# Nanobody binding to a Calditrichota heavy-metal-associated domain

The binder covers one exposed helix of the target, together with nearby loops and the edge of a strand. The target is the heavy-metal-associated domain-containing protein of a Calditrichota bacterium, possibly just one domain of it, and the binder is a 125-residue nanobody (VHH).

Target sequence: METVITVKGMKCGGCANTVEESIKKISGVQSVSVNLESGHVTVQSNESIPQTAFEMAVSSAGFTFVKS

Starting nanobody: QVQLVESGGGLVQTGGSLRLSCAASGRTDGIEAMGWFRQAPGKEREFVSSIDWSSGIPFYANSVKGRFTISRDNAKNTVYLQMNSLKAEDTAVYYCAALVLEDYDSDTEVSTLYWGQGTQVTVSS

Modelled complex:
Amino acid sequence: METVITVKGMKCGGCANTVEESIKKISGVQSVSVNLESGHVTVQSNESIPQTAFEMAVSSAGFTFVKS
Amino acid sequence: QVQLVESGGGLVQTGGSLRLSCAASGRTDGIEAMGWFRQAPGKEREFVSSIDWSSGIPFYANSVKGRFTISRDNAKNTVYLQMNSLKAEDTAVYYCAALVLEDYDSDTEVSTLYWGQGTQVTVSS
């Protein structure tokens, strides 16, 4: 299952790593890939994860989750 | 503004249980989710559990799944964390968090993450 979210405020690889690590802690997340240029974060998971779980993870890391 | 007040922390032996509560007050009609994070000494704050406010669907960190249960009472704007089978590595300050929808302009909706003051949980052997 693939989910793409958009995150604002990531300026460098350290920011991307922080977001990645925050999302990886959620049960069911298999992999996380961050594109710094677009702000897109691609999440592979083995279960359906509500958008609010991703929003909390991103916001707790200090970045902005873009609602679609 | 939203204010969050945690309670229920304390000292417990390994294998024991504690129940945390967090009550939200103020401008609570925009709450989209509530949850718990924790921070152990020398570590970064980490996700523990969250619950989607409208659906009631819970989510957990891998480290606590099967041992912790999150629940909510919408009428009281309160979230609970039942912590069972506690281990020494669960020792941390536990922070309540609330994701609240705020509309800063007509083109973009933004959610803000509000934090409580934290409540200490200490698990001793």
């Amino acid at each position: 299952m693939e989910t793409v979210i958009t995150v604002k405020g990531m300026k460098c690889g350290g920011c991307a790593n922080t977001v990645e690590e925050s999302i990886k802690k959620i049960s069911g997340v298999q992999s996380v890939s961050v594109n710094l240029e677009s702000g897109h974060v691609t999440v592979q998971s083995n279960e359906s994860i509500p958008q609010t779980a991703f929003e909390m993870a991103v916001s707790s890391a200090g970045f902005t989750f873009v609602k679609s | 503004q939203v204010q969050l007040v945690e309670s229920g922390g304390g000292l417990v032996q390994t294998g024991g249980s504690l129940r945390l509560s967090c009550a939200a007050s103020g401008r609570t009609d925009g709450i989209e989710a509530m949850g718990w994070f924790r921070q152990a000494p020398g570590k970064e704050r980490e996700f523990v559990s969250s619950i989607d406010w409208s659906s009631g669907i819970p989510f957990y960190a891998n480290s606590v799944k099967g041992r912790f249960t999150i629940s909510r009472d919408n009428a009281k704007n309160t979230v609970y964390l039942q912590m069972n089978s506690l281990k020494a590595e669960d020792t941390a300050v536990y922070y309540c968090a609330a994701l609240v929808l705020e509309d800063y302009d007509s083109d973009t909706e933004v959610s803000t993450l509000y934090w409580g003051q934290g409540t200490q949980v200490t698990v001793s052997s």

Numbering runs sequentially along each chain and follows no antibody scheme. The helix presents target Thr52, Glu55, Met56, Ser59 and Ser60, with Lys67 on the neighboring strand. All structures and outcomes here are model-based predictions, and none has been tested experimentally. Each trial alters the parent sequence, meaning the best design so far, and is compared with it. Residues belong to the nanobody unless marked as the target's.

Trial 1. Ala33Val + Leu101Phe scores below the parent sequence. In CDR1, valine keeps alanine's contact with target Thr52 and also reaches Met56. In CDR3, however, phenylalanine only grazes target Lys67, against which leucine rested. Glu46 also stops packing against target Lys25, and Leu113 against target Met56. The added bulk may unsettle the fit, and the pair is dropped.

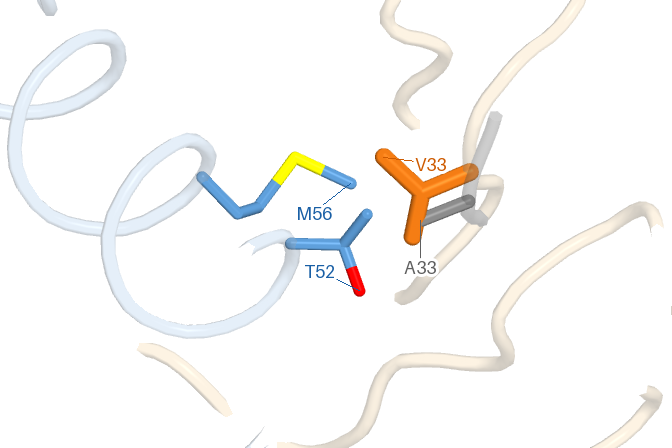
Ala33Val beside target Thr52 and Met56, with the old side chain in gray, the new one in orange and target residues in blue. The close-ups each come from a single predicted structure, whose polar contacts are dashed; some don't hold up in repeat predictions, and the text doesn't count them.

Trial 2. Val100Thr + Leu113Phe, both in CDR3, is a predicted loss. Position 100 makes no lasting target contact with either side chain. Phe113 covers target Met56, Ser59 and Ser60 just as leucine does, so the ring finds no new partner, while Ser111 loses its hydrogen bond to target Lys67. Neither substitution is kept.

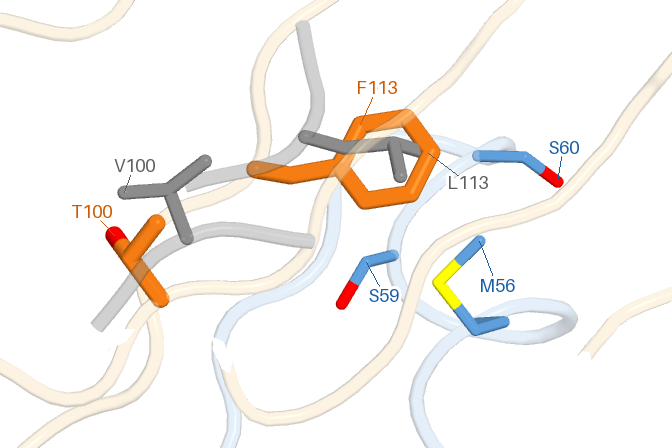
Leu113Phe and Val100Thr, shown with target Met56, Ser59 and Ser60.

Trial 3. Gly35Asp + Asp52Lys is far inferior by the score, and the complex cannot be modelled reliably. In the parent sequence, Gly35 of CDR1 lies just within reach of target Met56, and Asp52 of CDR2 hydrogen-bonds to target Thr52. One substitution puts a charge beside a nonpolar side chain, and the other reverses the charge of a hydrogen-bond acceptor. Either could be responsible.

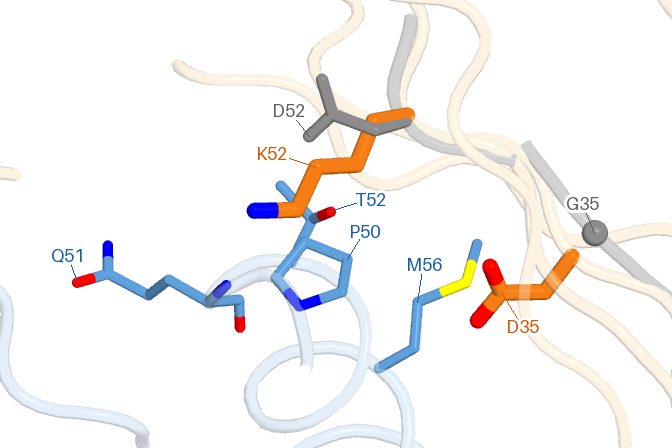
Gly35Asp and Asp52Lys laid onto the parent pose, near target Pro50, Gln51, Thr52 and Met56.

Trial 4. Glu32Leu + Gly35His is computed to be strongly unfavorable, with no dependable placement on the target. Glu32 of CDR1 forms a salt bridge with target Lys67, although it also sits near the like charge of target Glu55. Leucine would remove both the attraction and the repulsion. Histidine needs room beside target Met56 that glycine does not, so crowding is also plausible.

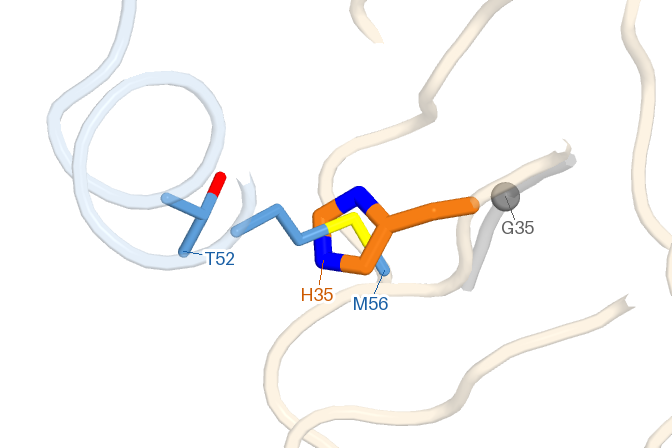
Gly35His superposed on the parent pose, with target Thr52 and Met56.

Trial 5. Ala33Val + Asp52Leu scores far below the parent sequence and leaves the binding mode uncertain. Both original residues meet target Thr52, alanine by packing and aspartate by a hydrogen bond. Leucine cannot make that bond, and valine adds bulk against the same threonine. Ala33Val still allows a modelled complex in trial 1, which casts suspicion on Asp52Leu or the combination.

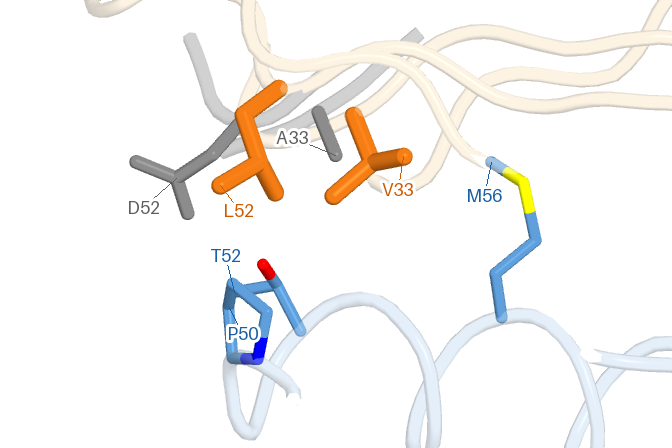
Ala33Val and Asp52Leu around target Pro50, Thr52 and Met56.

Trial 6. Ala33Val + Gly35Asp gives a large predicted loss, again without a trustworthy structure. These small CDR1 residues face target Thr52 and Met56, respectively. Enlarging both may hold the nanobody off the helix, and a buried aspartate would have to shed water with no obvious partner to compensate.

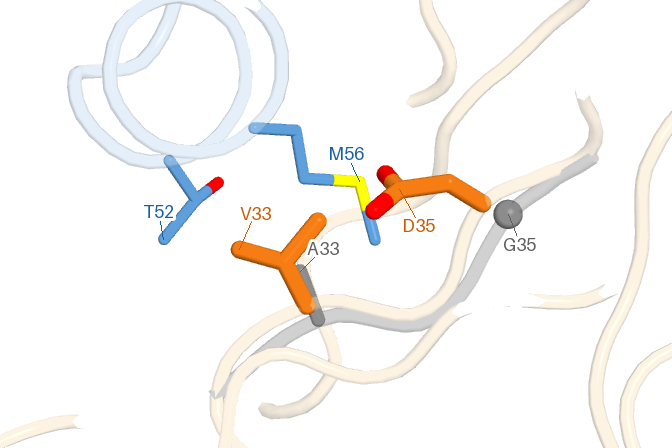
Ala33Val and Gly35Asp placed on the parent pose, next to target Thr52 and Met56.

Trial 7. Asp52Gln + Phe59Thr + Leu101Trp is expected to be a much weaker binder, and its orientation is unresolved. Glutamine lengthens and neutralizes the hydrogen-bond partner of target Thr52. Threonine removes the CDR2 ring lying against target Glu47, Ile49 and Pro50, and tryptophan enlarges the residue at target Lys67. The effects cannot be separated, and the starting nanobody remains the parent sequence.

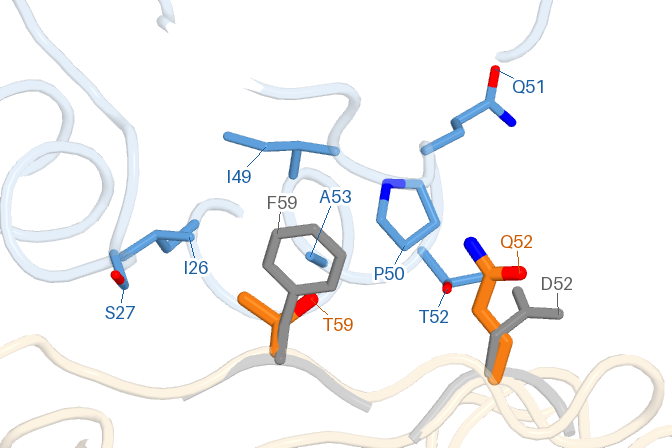
Phe59Thr and Asp52Gln overlaid on the parent pose, with target Ile26, Ser27 and Ile49 through Ala53.

Trial 8. Pro58Ala + Val110Glu is superior by the score and becomes the parent sequence. Position 58 in CDR2 has no stable target contact before or after. Glu110 in CDR3 brushes target Lys67, where valine made no steady contact, while Leu101 stops packing against that lysine. These contacts explain little, though attraction between opposite charges or a freer CDR2 backbone could contribute.

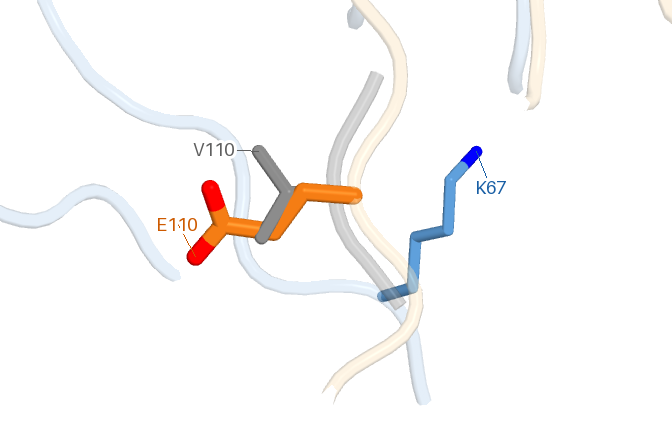
Val110Glu near target Lys67.

Trial 9. Gly35Phe + Leu113Phe is computed to be highly unfavorable, and no credible complex emerges. Both positions adjoin target Met56, with Leu113 also covering target Ser59 and Ser60. Phe113 permits a modelled interface in trial 2, so the ring at position 35 is the likelier obstacle. As a nonpolar replacement, it suggests that size matters there regardless of charge.

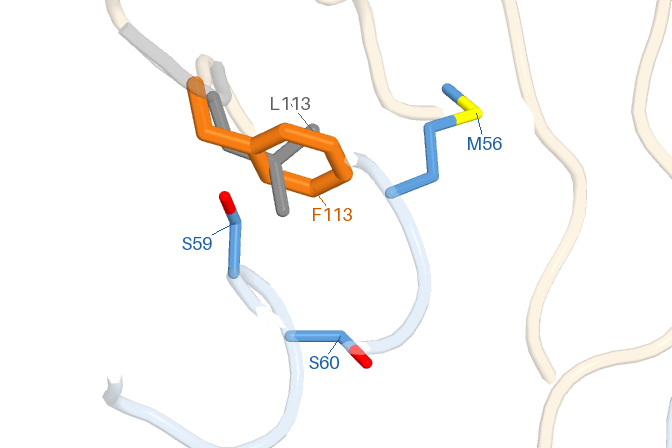
Leu113Phe mapped onto the parent pose, against target Met56, Ser59 and Ser60.

Trial 10. Ser50Gly + Phe59Arg + Leu113Ile scores about level with the parent sequence and is not adopted. Glycine gives up the light CDR2 contact with target Ala53 and Met56. Arg59 keeps target Pro50 but trades the ring's packing on target Ile26, Ser48 and Ile49 for a salt bridge to Glu47 and a hydrogen bond to the Ser27 backbone. Ile113 retains target Ser59 and Ser60 but not Met56, and Glu110 gains a salt bridge to target Lys8. The new polar contacts may simply offset the lost packing.

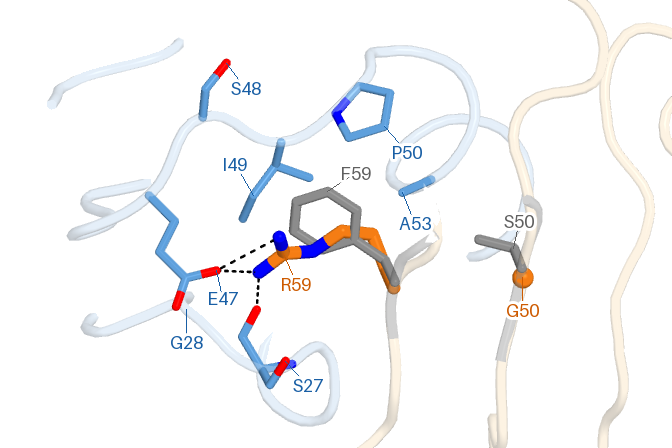
Phe59Arg and Ser50Gly, with target Ser27, Gly28, Glu47 through Pro50, and Ala53.

Trial 11. Gly30Ser + Thr108Tyr + Ser111Ile is a large predicted loss. Positions 30 in CDR1 and 108 in CDR3 have no persistent target contact in either form. Ile111 packs against target Lys67 in place of serine's hydrogen bond, and Ser50 settles against target Met56. Such modest changes do not account for the size of the drop.

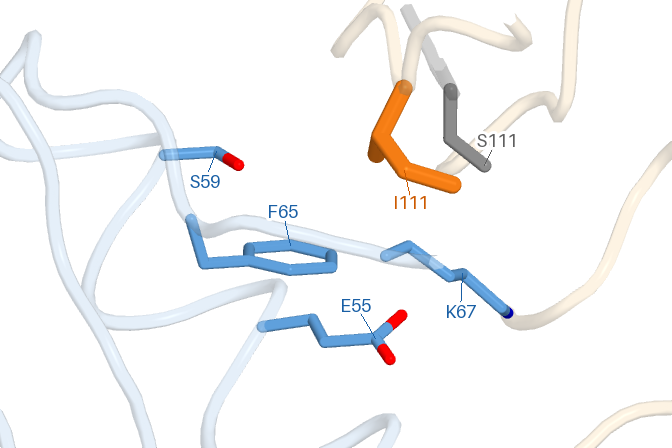
Ser111Ile among target Glu55, Ser59, Phe65 and Lys67.

Trial 12. Ser111Asp + Leu113Trp scores well below the parent sequence. Aspartate replaces the hydrogen bond to target Lys67 with a salt bridge, but also presses against the negative target Glu55. Tryptophan covers the same target Met56, Ser59 and Ser60 as leucine. Ser50 gains packing on target Met56 and Glu110 on target Thr64, yet charge repulsion or excess bulk apparently outweighs these additions.

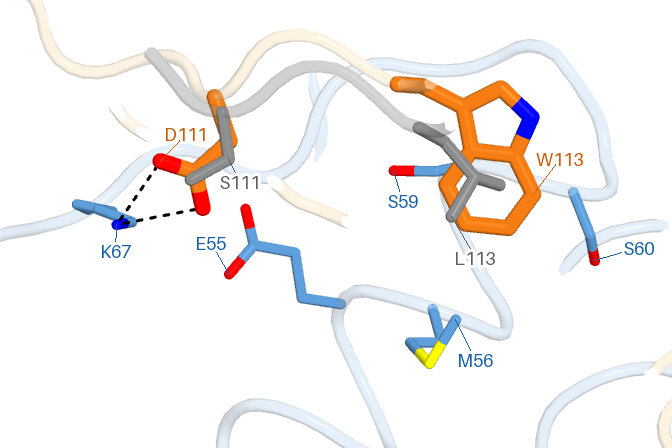
Leu113Trp and Ser111Asp, with target Glu55, Met56, Ser59, Ser60 and Lys67.

Trial 13. Gly30Ser + Ser50Asp + Ser111Val is a predicted gain and is carried forward. Ser30 makes no steady target contact. Where Ser50 only skimmed the helix, Asp50 packs against target Thr52 and Met56 and takes over the Thr52 hydrogen bond from Asp52, which now packs there instead. Val111 exchanges serine's hydrogen bond for packing on target Glu55 and Lys67, plausibly suiting their nonpolar stems without adding charge. Glu32 gains packing on target Lys67, framework Phe47 shifts from target Ile26 to Met56, and Glu46 loses its salt bridge to target Lys25. No single substitution can take the credit.

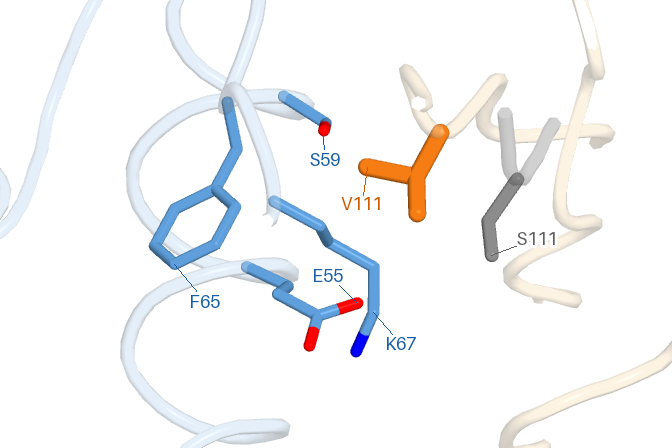
Ser111Val beside target Glu55, Ser59, Phe65 and Lys67.

Trial 14. Met34Pro + Leu99Ala + Glu110Asp is far inferior by the score and yields no reliable binding geometry. Alanine would strip away most of the CDR3 side chain lying across target Thr52, Glu55 and Met56. Aspartate shortens the residue that forms a salt bridge with target Lys8 and rests on target Thr64. Met34 of CDR1 hardly contacts target Met56, but proline could distort the nanobody's own strand.

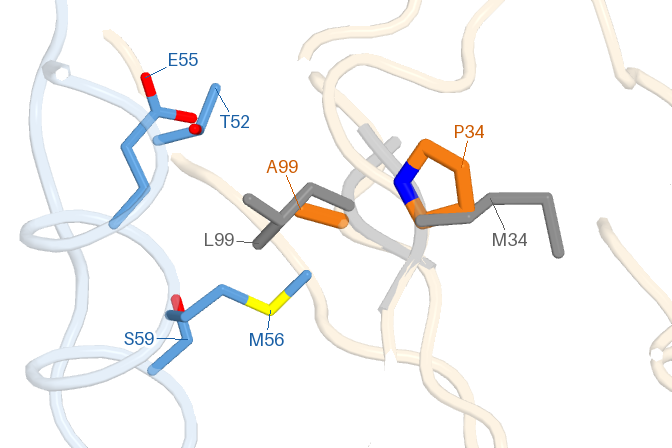
Leu99Ala and Met34Pro set onto the parent pose, with target Thr52, Glu55, Met56 and Ser59.

Trial 15. Ser54Ile + Leu113Ile is expected to be a stronger binder and becomes the parent sequence. Position 54 in CDR2 makes no regular target contact either way. Ile113 packs against target Ser59 and Ser60, as leucine does by this stage. Ala97 gains contact with target Met56, while Leu99 leaves target Thr52 and Lys65 loses its salt bridge to target Glu47. A subtle reseating on the helix is possible, but the contacts offer no clear cause.

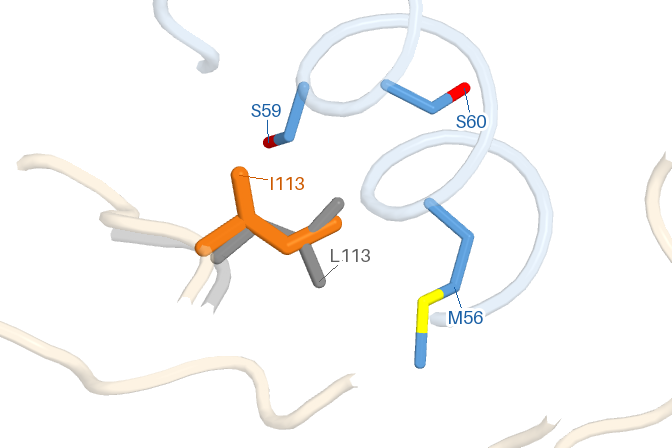
Leu113Ile next to target Met56, Ser59 and Ser60.

Trial 16. Gly35Asp + Tyr104Phe scores far below the parent sequence, with no convincing docked structure. Tyr104 in CDR3 only grazes target Lys8, and phenylalanine merely removes its hydroxyl. Aspartate beside target Met56 is the likelier cause, since every variant that replaces Gly35 loses a reliable pose, although none changes it alone.

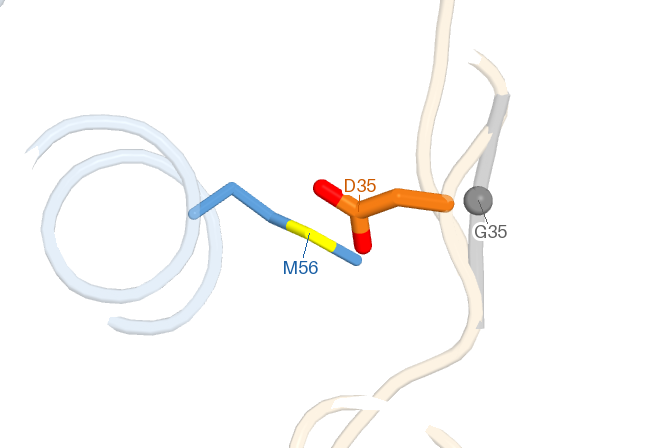
Gly35Asp superposed on the parent pose, beside target Met56.

The best design overall comes from trial 15 and carries Gly30Ser + Ser50Asp + Ser54Ile + Pro58Ala + Val110Glu + Ser111Val + Leu113Ile. It scores far above the starting nanobody, and its interface is predicted with confidence.

Final nanobody: QVQLVESGGGLVQTGGSLRLSCAASGRTDSIEAMGWFRQAPGKEREFVSDIDWISGIAFYANSVKGRFTISRDNAKNTVYLQMNSLKAEDTAVYYCAALVLEDYDSDTEEVTIYWGQGTQVTVSS

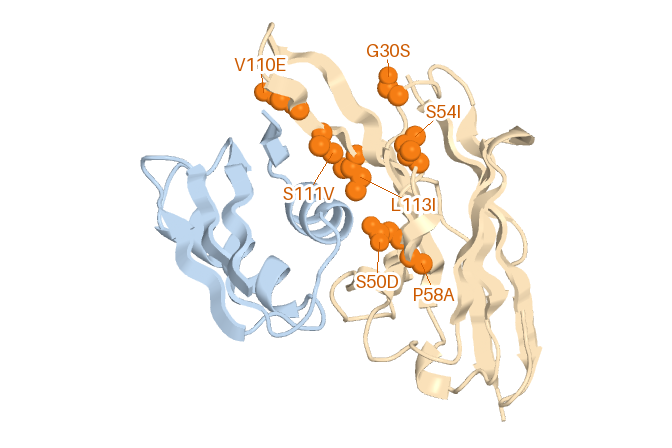
The whole final complex, with the target in pale blue, the binder in pale orange and side chains that differ from the start as orange spheres.

The predictions favor a close, mostly nonpolar fit around target Met56, supplied by Phe37, Phe47, Ala97 and Leu99, with glycine at position 35. At target Thr52 they favor a small Ala33 and a short hydrogen-bond acceptor, here Asp50, with Asp52 alongside. Target Ser59 and Ser60 suit a medium aliphatic residue such as Ile113, with Trp115 also covering target Ser60.

Along the strand, the preferred design places compact, uncharged Val111 against target Glu55, Phe65 and Lys67. Glu109 and Val111 make backbone hydrogen bonds there, while Glu32 and Glu110 pair with target Lys67 and Lys8. On the loop side, Phe59 spreads over target Ile26, Ile49 and Pro50, though a variant with arginine scores comparably, and Asn62 and Lys65 hydrogen-bond to target Ser27.

The predictions argue against any side chain at 35, replacing Asp52, enlarging Ala33, aromatic rings at 101 or 113, and a further negative charge against target Glu55 at 111. Because every trial combines substitutions, each of these preferences is an inference from the pattern of results.